# Side-chain preferences of a minibinder against an Oscillibacter AbrB/MazE/SpoVT family protein

The target is an AbrB/MazE/SpoVT family DNA-binding domain-containing protein from Oscillibacter, or possibly one domain of it.

Target sequence: MSMRRRISPEGRINIGNDARGEPLAGKVSISGSVHGILISPYQLGDEARPDCKVTVWESGQRLVLPLQFRQKAGLIAGDTVDVLFREDGGILLVKATNICALCGEQTEDMLEMPNGRLVCPRCRRILCADEP

The starting design is a helical minibinder of 68 residues: QENLVEQFRKKMLSEGGLSRSSFKKMAKSFSKEMEKKGVDPDDVYEFKDIYEDGMMLYSLHEAAKKKQ

Predicted structure:
């Protein structure tokens, strides 16, 4: 089952300790590209690299995603990302599309609301069905 | 453990025949529970977005019914 998470207004993301895993407990290296944001296990010397930012991901805490990488990846507050787990223990965050604003499911035939967010047919039926 | 936002989504999806009034009552109940439990501010913000989006959908639905 795929994991999806929403980016907070402050640019944070909640992955949870169990899903994060041991390689990302403590220091992590965060980098970005047009394709997404990569959270990697810390490697000695990463602090000196200009293409990443080292931070401490404490137990029970949300991870702050640096603005420079969010901007490069086209991610803004309220966007949903797919959380892809890599073999090295790293995490790749990729912007998810066609996500229902109400249920969070990825689906087709969406209604676009005036605020630009999408609502799936199921949520439309559930919320707007006439009662018998 | 499911957070309150996910619990609200599940309850919303499990009910048939929702209305603006019942959706609003359900949202108010979860809002009070969130305040009582001291949940993460980011979850409160996500919940408010869901509520605003639901209310917007009801307004669109009501407007569409008047055109029929």
């Amino acid at each position: 089952m795929s994991m999806r998470r929403r980016i907070s207004p402050e640019g944070r993301i909640n992955i949870g300790n169990d899903a994060r895993g041991e390689p990302l407990a403590g220091k992590v290296s965060i980098s970005g590209s047009v394709h997404g944001i990569l959270i990697s296990p810390y490697q000695l010397g990463d602090e000196a690299r200009p293409d990443c930012k080292v931070t401490v991901w404490e137990s029970g805490q949300r991870l702050v995603l640096p603005l420079q990488f969010r901007q490069k990846a086209g991610l803004i507050a309220g966007d949903t990302v797919d959380v892809l787990f890599r073999e090295d223990g790293g995490i790749l965050l990729v912007k998810a599309t066609n996500i229902c604003a109400l249920c969070g499911e990825q689906t087709e035939d969406m209604l676009e609301m005036p605020n630009g967010r999408l609502v799936c047919p199921r949520c439309r039926r559930i919320l707007c069905a006439d009662e018998p | 453990q499911e957070n309150l936002v996910e619990q609200f989504r599940k309850k919303m999806l499990s009910e048939g025949g929702l209305s603006r009034s019942s959706f609003k009552k359900m949202a108010k109940s979860f809002s009070k529970e969130m305040e009582k439990k001291g949940v993460d501010p980011d979850d409160v913000y996500e919940f408010k977005d869901i509520y605003e989006d639901g209310m917007m959908l009801y307004s669109l639905h009501e407007a569409a019914k008047k055109k029929q």

The site spans two regions of the target. One includes R6, S8, P9 and R62 and faces the beginning of the binder's third helix. The other runs from L102 to D130 and meets the rest of that helix, the first two helices and the loop between them.

All structures and binding effects described here are computed, and none has been measured. Each step mutates the best design so far, called the parent, and is compared with it.

## 1. Position 23

F23->L, in the second helix, leaves predicted binding about the same. The phenylalanine rests on target L127, whereas the shorter leucine makes no lasting contact. Binder M12 and L18 also lose touch with L127, while R9 and L13 gain packing nearby, which may compensate. The parent is retained.

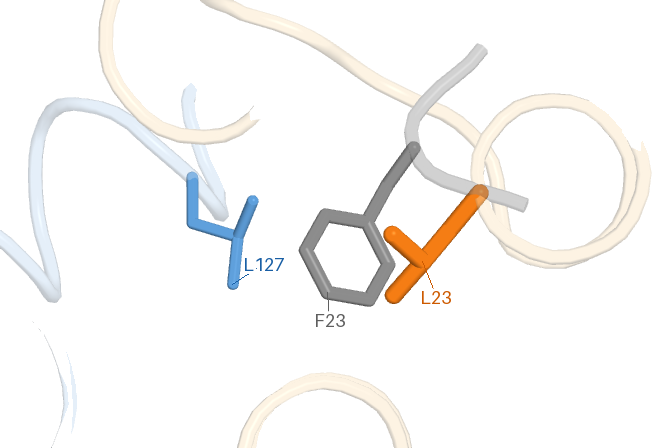
F23->L beside target L127, with the old side chain gray, the new one orange and target residues blue. Throughout, dashed lines are the polar contacts of just the one model drawn; the description keeps to bonds found in a majority of the models.

## 2. Position 46

With E46->H, in the third helix, predicted affinity rises. Both side chains lie against target R6, but the glutamate forms no salt bridge with it here. Histidine may pack there without the cost of shielding a charge from water, although the contacts alone do not explain the gain. H46 is carried forward.

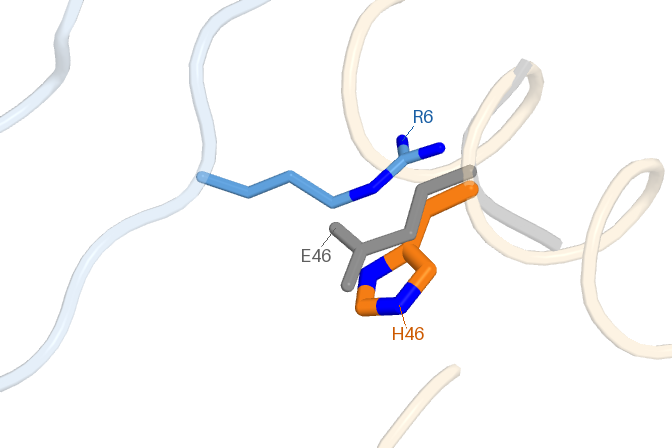
E46->H next to target R6.

## 3. Positions 17 and 53

Together, G17->S and D53->N are predicted to boost binding. In the loop, serine loses the glycine's backbone hydrogen bond to target I126 and only grazes the surface. In the third helix, asparagine gives up the salt bridge to target R117, but keeps the hydrogen bond to N115 and the packing on M113 and R117, and also reaches A101. A neutral amide may suit these partly nonpolar surroundings, though neither mutation is tested alone. Both enter the parent.

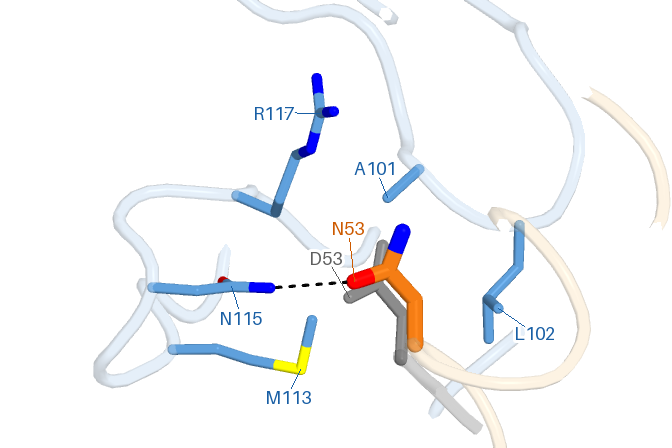
D53->N among target A101, L102, M113, N115 and R117.

## 4. Position 12

After M12->L, in the first helix, predicted binding is essentially unchanged. Methionine spans target L102 and L127, while leucine reaches only L102, which apparently suffices here. The parent keeps M12.

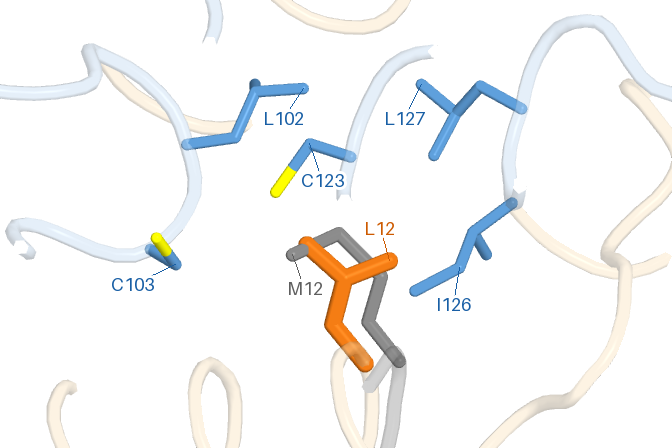
M12->L near target L102, C103, I126 and L127.

## 5. Position 16

G16->L is predicted to diminish binding greatly. The loop glycine only brushes target R125 and I126, and leucine finds no stable partner. Binder L18 loses its backbone hydrogen bond to I126, and M12 and L13 lose packing. Glycine may permit a loop shape that leucine cannot readily adopt. The mutation is discarded.

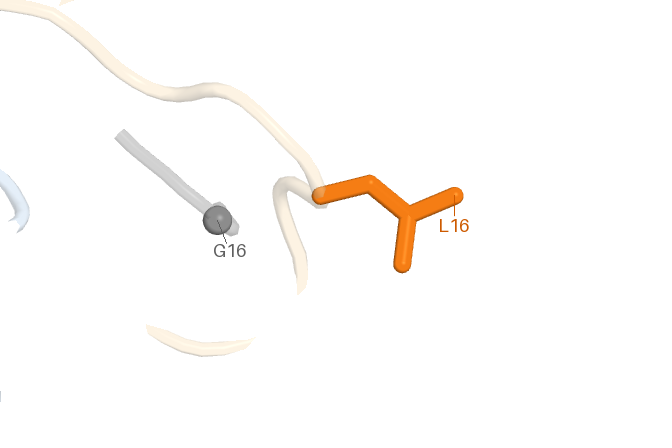
G16->L, with the old binder superimposed on the new pose and no target residue near enough to draw.

## 6. Position 6

Binder E6->D has no appreciable effect on predicted affinity. Neither acid makes a persistent contact from this first-helix position, so shortening the side chain plausibly matters little. The parent stands.

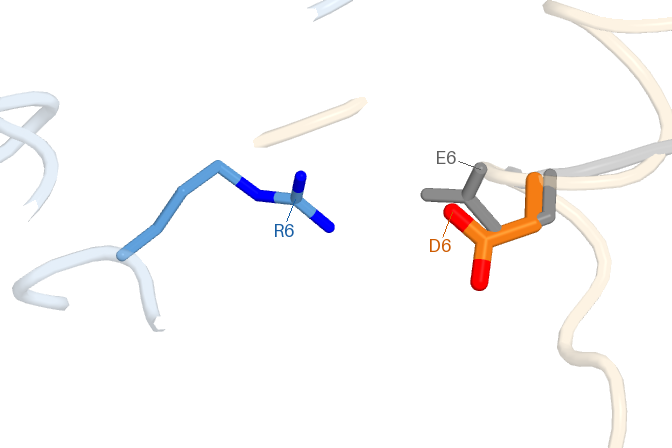
Binder E6->D, shown with target R6.

## 7. Positions 46 and 60

Predicted binding is stronger with H46->L and L60->V. Leucine 46 loses the histidine's packing and hydrogen bond with target S8, but still lies against R6 and now hydrogen-bonds to it through the backbone. The nonpolar stem of an arginine is a reasonable partner for leucine. Further along the third helix, valine keeps target P114 and releases M113. The gain cannot be assigned to either mutation, and the pair is carried forward.

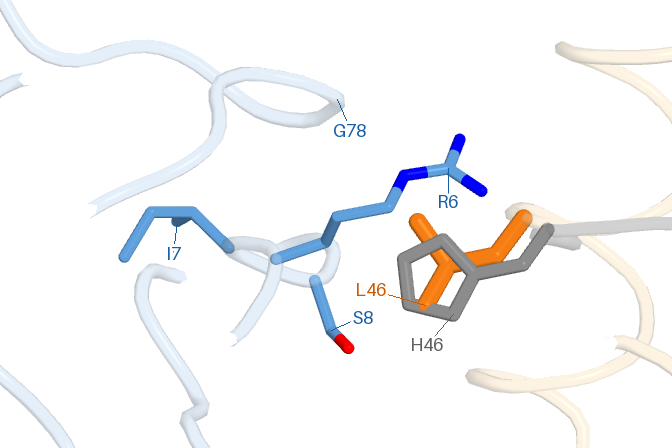
H46->L beside target R6, I7, S8 and G78.

## 8. Positions 46 and 57

Combining L46->E with L57->A makes predicted affinity much lower. Glutamate forms a salt bridge with target R6 but loses the backbone hydrogen bond. Leucine 57, in the third helix, packs against target V119, R124, L127 and C128, a largely hydrophobic patch that alanine scarcely reaches. Either change could be responsible, and neither is kept.

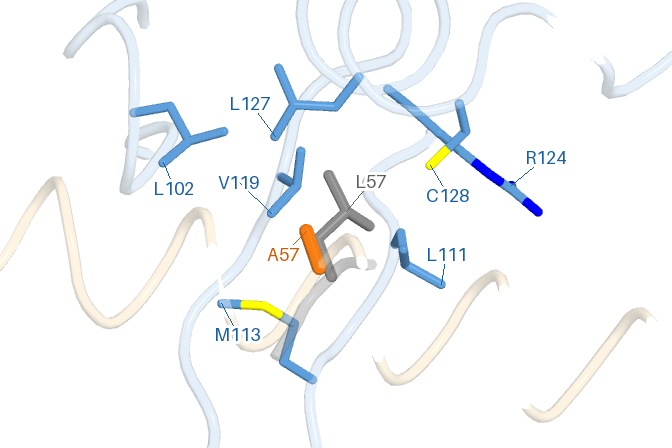
L57->A facing target M113, V119, R124, L127 and C128.

## 9. Position 42

With D42->L, predicted affinity falls sharply. Near the start of the third helix, the aspartate forms salt bridges with target R12 and R62, whereas leucine retains only the packing on S8. Binder D43 also loses its salt bridge to R62. This single mutation suggests that the arginine pair needs a negative partner, and D42 stays.

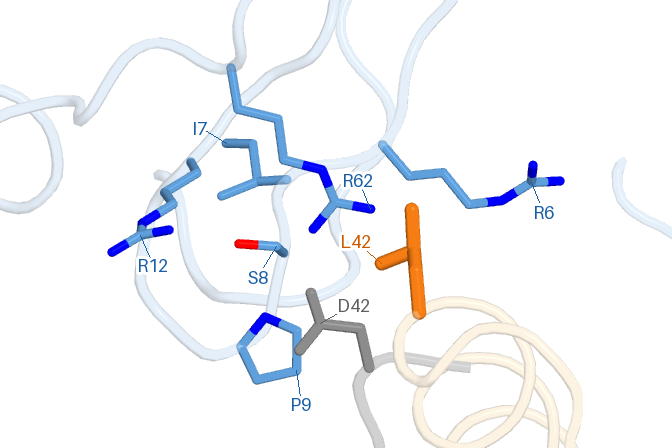
D42->L near target S8, R12 and R62.

## 10. Positions 12 and 58

Predicted binding is much weaker when M12->L accompanies Y58->I. Leucine 12 now only skims target L102 and L127. In the third helix, isoleucine touches L127 as tyrosine does, yet binder D42 and D43 lose distant arginine contacts, hinting at a shifted pose. Because M12->L is tolerated in step 4, suspicion falls on Y58->I or the combination, though the parent has changed since. Both are dropped.

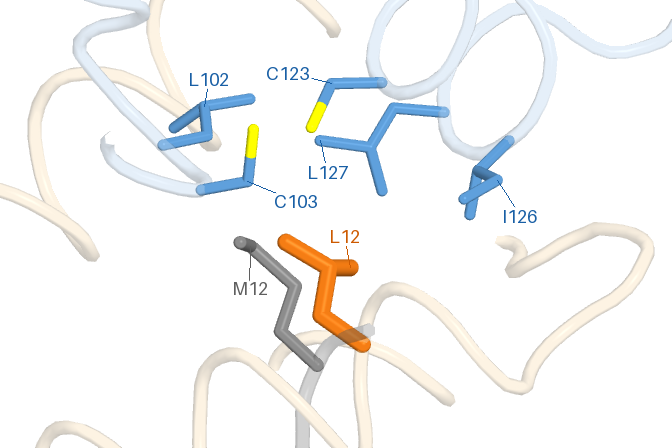
M12->L with target L102, C103, C123, I126 and L127.

## 11. Position 46

On its own, L46->E leaves predicted binding greatly reduced. Glutamate lies against target R6 with neither a salt bridge nor the backbone hydrogen bond, and binder D42, D43 and Y45 each lose a contact. As in step 2, an uncharged residue fares better, perhaps because this position calls for packing more than charge pairing. This mutation could also account for step 8, leaving the cost of L57->A unknown. L46 is retained.

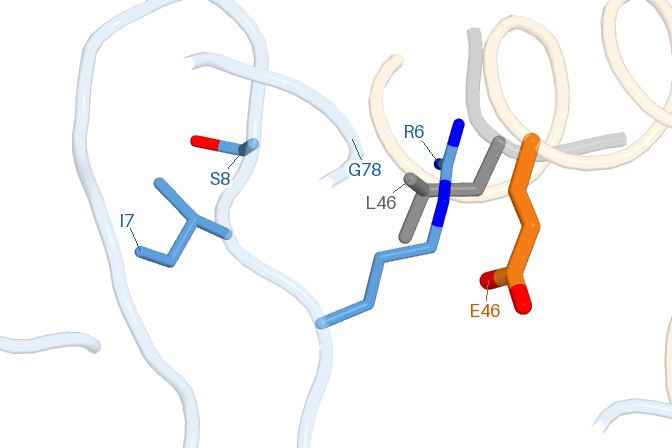
L46->E beside target R6, I7, S8 and G78.

## 12. Positions 9 and 40

The pair R9->V and D40->L is predicted to diminish binding substantially. In the first helix, valine still touches target C103 and removes a like-charge approach to R6, but loses the hydrogen bond to the L102 backbone. In the loop before the third helix, leucine forfeits the salt bridge to target R62. Either polar loss could matter, and the parent is kept.

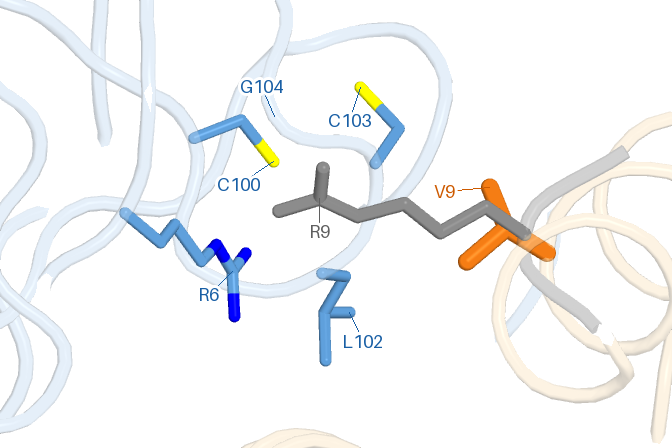
R9->V near target R6, L102 and C103.

## 13. Positions 9 and 45

Predicted affinity falls steeply with R9->H and Y45->L. Histidine hydrogen-bonds to the backbone of target L102 and C103. Leucine 45, in the third helix, keeps target P9 but loses the tyrosine's contact with A77; it gains a backbone hydrogen bond to R6 while binder L46 loses its own. The smaller side chain may let the helix slip, but the two effects cannot be separated. Neither mutation is adopted.

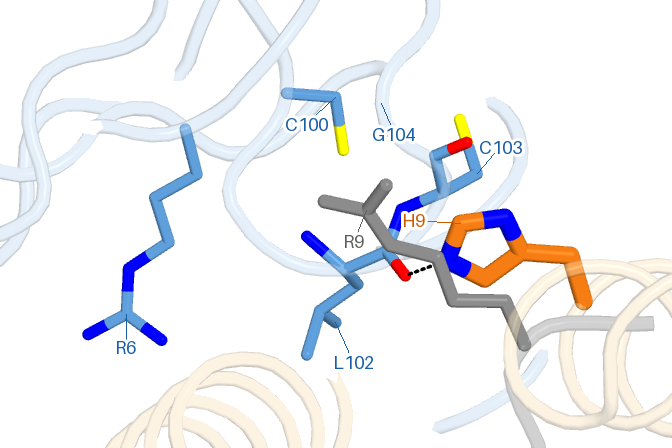
R9->H beside target R6, L102 and C103.

## 14. Positions 13 and 58

L13->A with Y58->I gives far weaker predicted binding. In the first helix, leucine packs on target C103 and R122, while alanine offers only a backbone hydrogen bond to R122. Isoleucine 58 again touches L127. The resemblance to step 10 suggests that the tyrosine matters, although lost packing at position 13 may contribute. The parent remains.

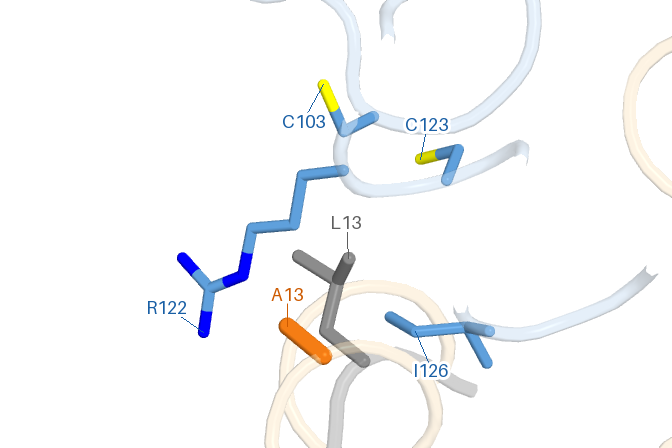
L13->A near target C103, R122, C123 and I126.

## 15. Positions 12 and 42

With M12->Q and D42->E, predicted binding is severely reduced. The complex cannot be modelled with confidence, so no new contacts can be interpreted. Glutamine brings polarity to a position that faces target L102 and L127, and glutamate lengthens the acid that engages R12 and R62. Either might disturb the fit, and both are set aside.

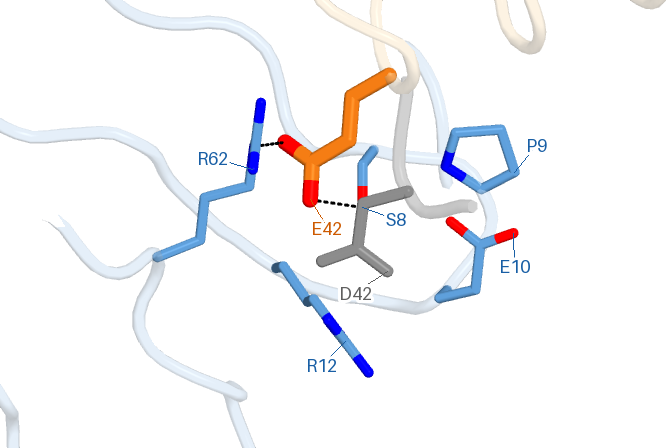
D42->E with target S8, R12 and R62.

## 16. Positions 13 and 46

Predicted affinity is far lower for L13->A combined with L46->E. Alanine again trades packing on target C103 and R122 for a backbone hydrogen bond. Glutamate forms a salt bridge with target R6 but loses the leucine's backbone hydrogen bond. Since L46->E alone causes a large predicted loss, the role of L13 remains unresolved. Neither mutation is kept.

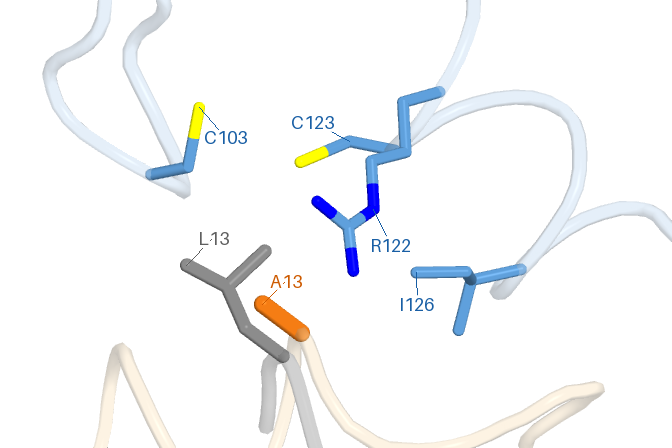
L13->A facing target C103, R122, C123 and I126.

## The best design and what the target favors

The best design comes from step 7 and carries G17->S, E46->L, D53->N and L60->V. Its interface is modelled with confidence, and its predicted binding is much stronger than that of the starting design.

Final sequence: QENLVEQFRKKMLSEGSLSRSSFKKMAKSFSKEMEKKGVDPDDVYLFKDIYENGMMLYSVHEAAKKKQ

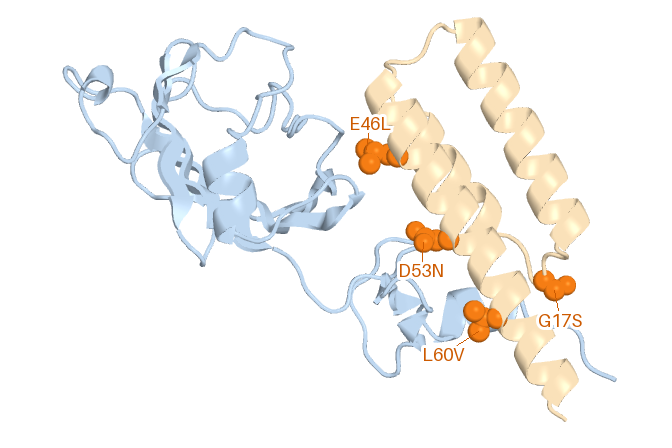
The final complex, with the target pale blue, the binder pale orange and the side chains that differ from the start as orange spheres.

The predictions favor a third helix that spans both regions of the site. At one end, binder D42 pairs with target R12 and R62, supported by D40 and D43. Target R6 is best met by an uncharged residue at position 46, leucine in the best design, while D49 supplies the salt bridge. Further along, N53 hydrogen-bonds to target N115, and M56, L57 and V60 cover the surface around M113, P114, V119 and L127. S17, N53 and V60 are supported only as members of pairs.

Binder R9, M12 and L13 hold the first helix against target L102, C103 and their neighbors. Keeping R9, L13, D40, Y45, L57 and Y58 is prudent, although none is tested alone. Conservative changes at positions 6, 12 and 23 are individually tolerated. The clearest things to avoid are leucine in place of G16 or D42, and glutamate at position 46, even though the nearby arginine makes an acid look attractive.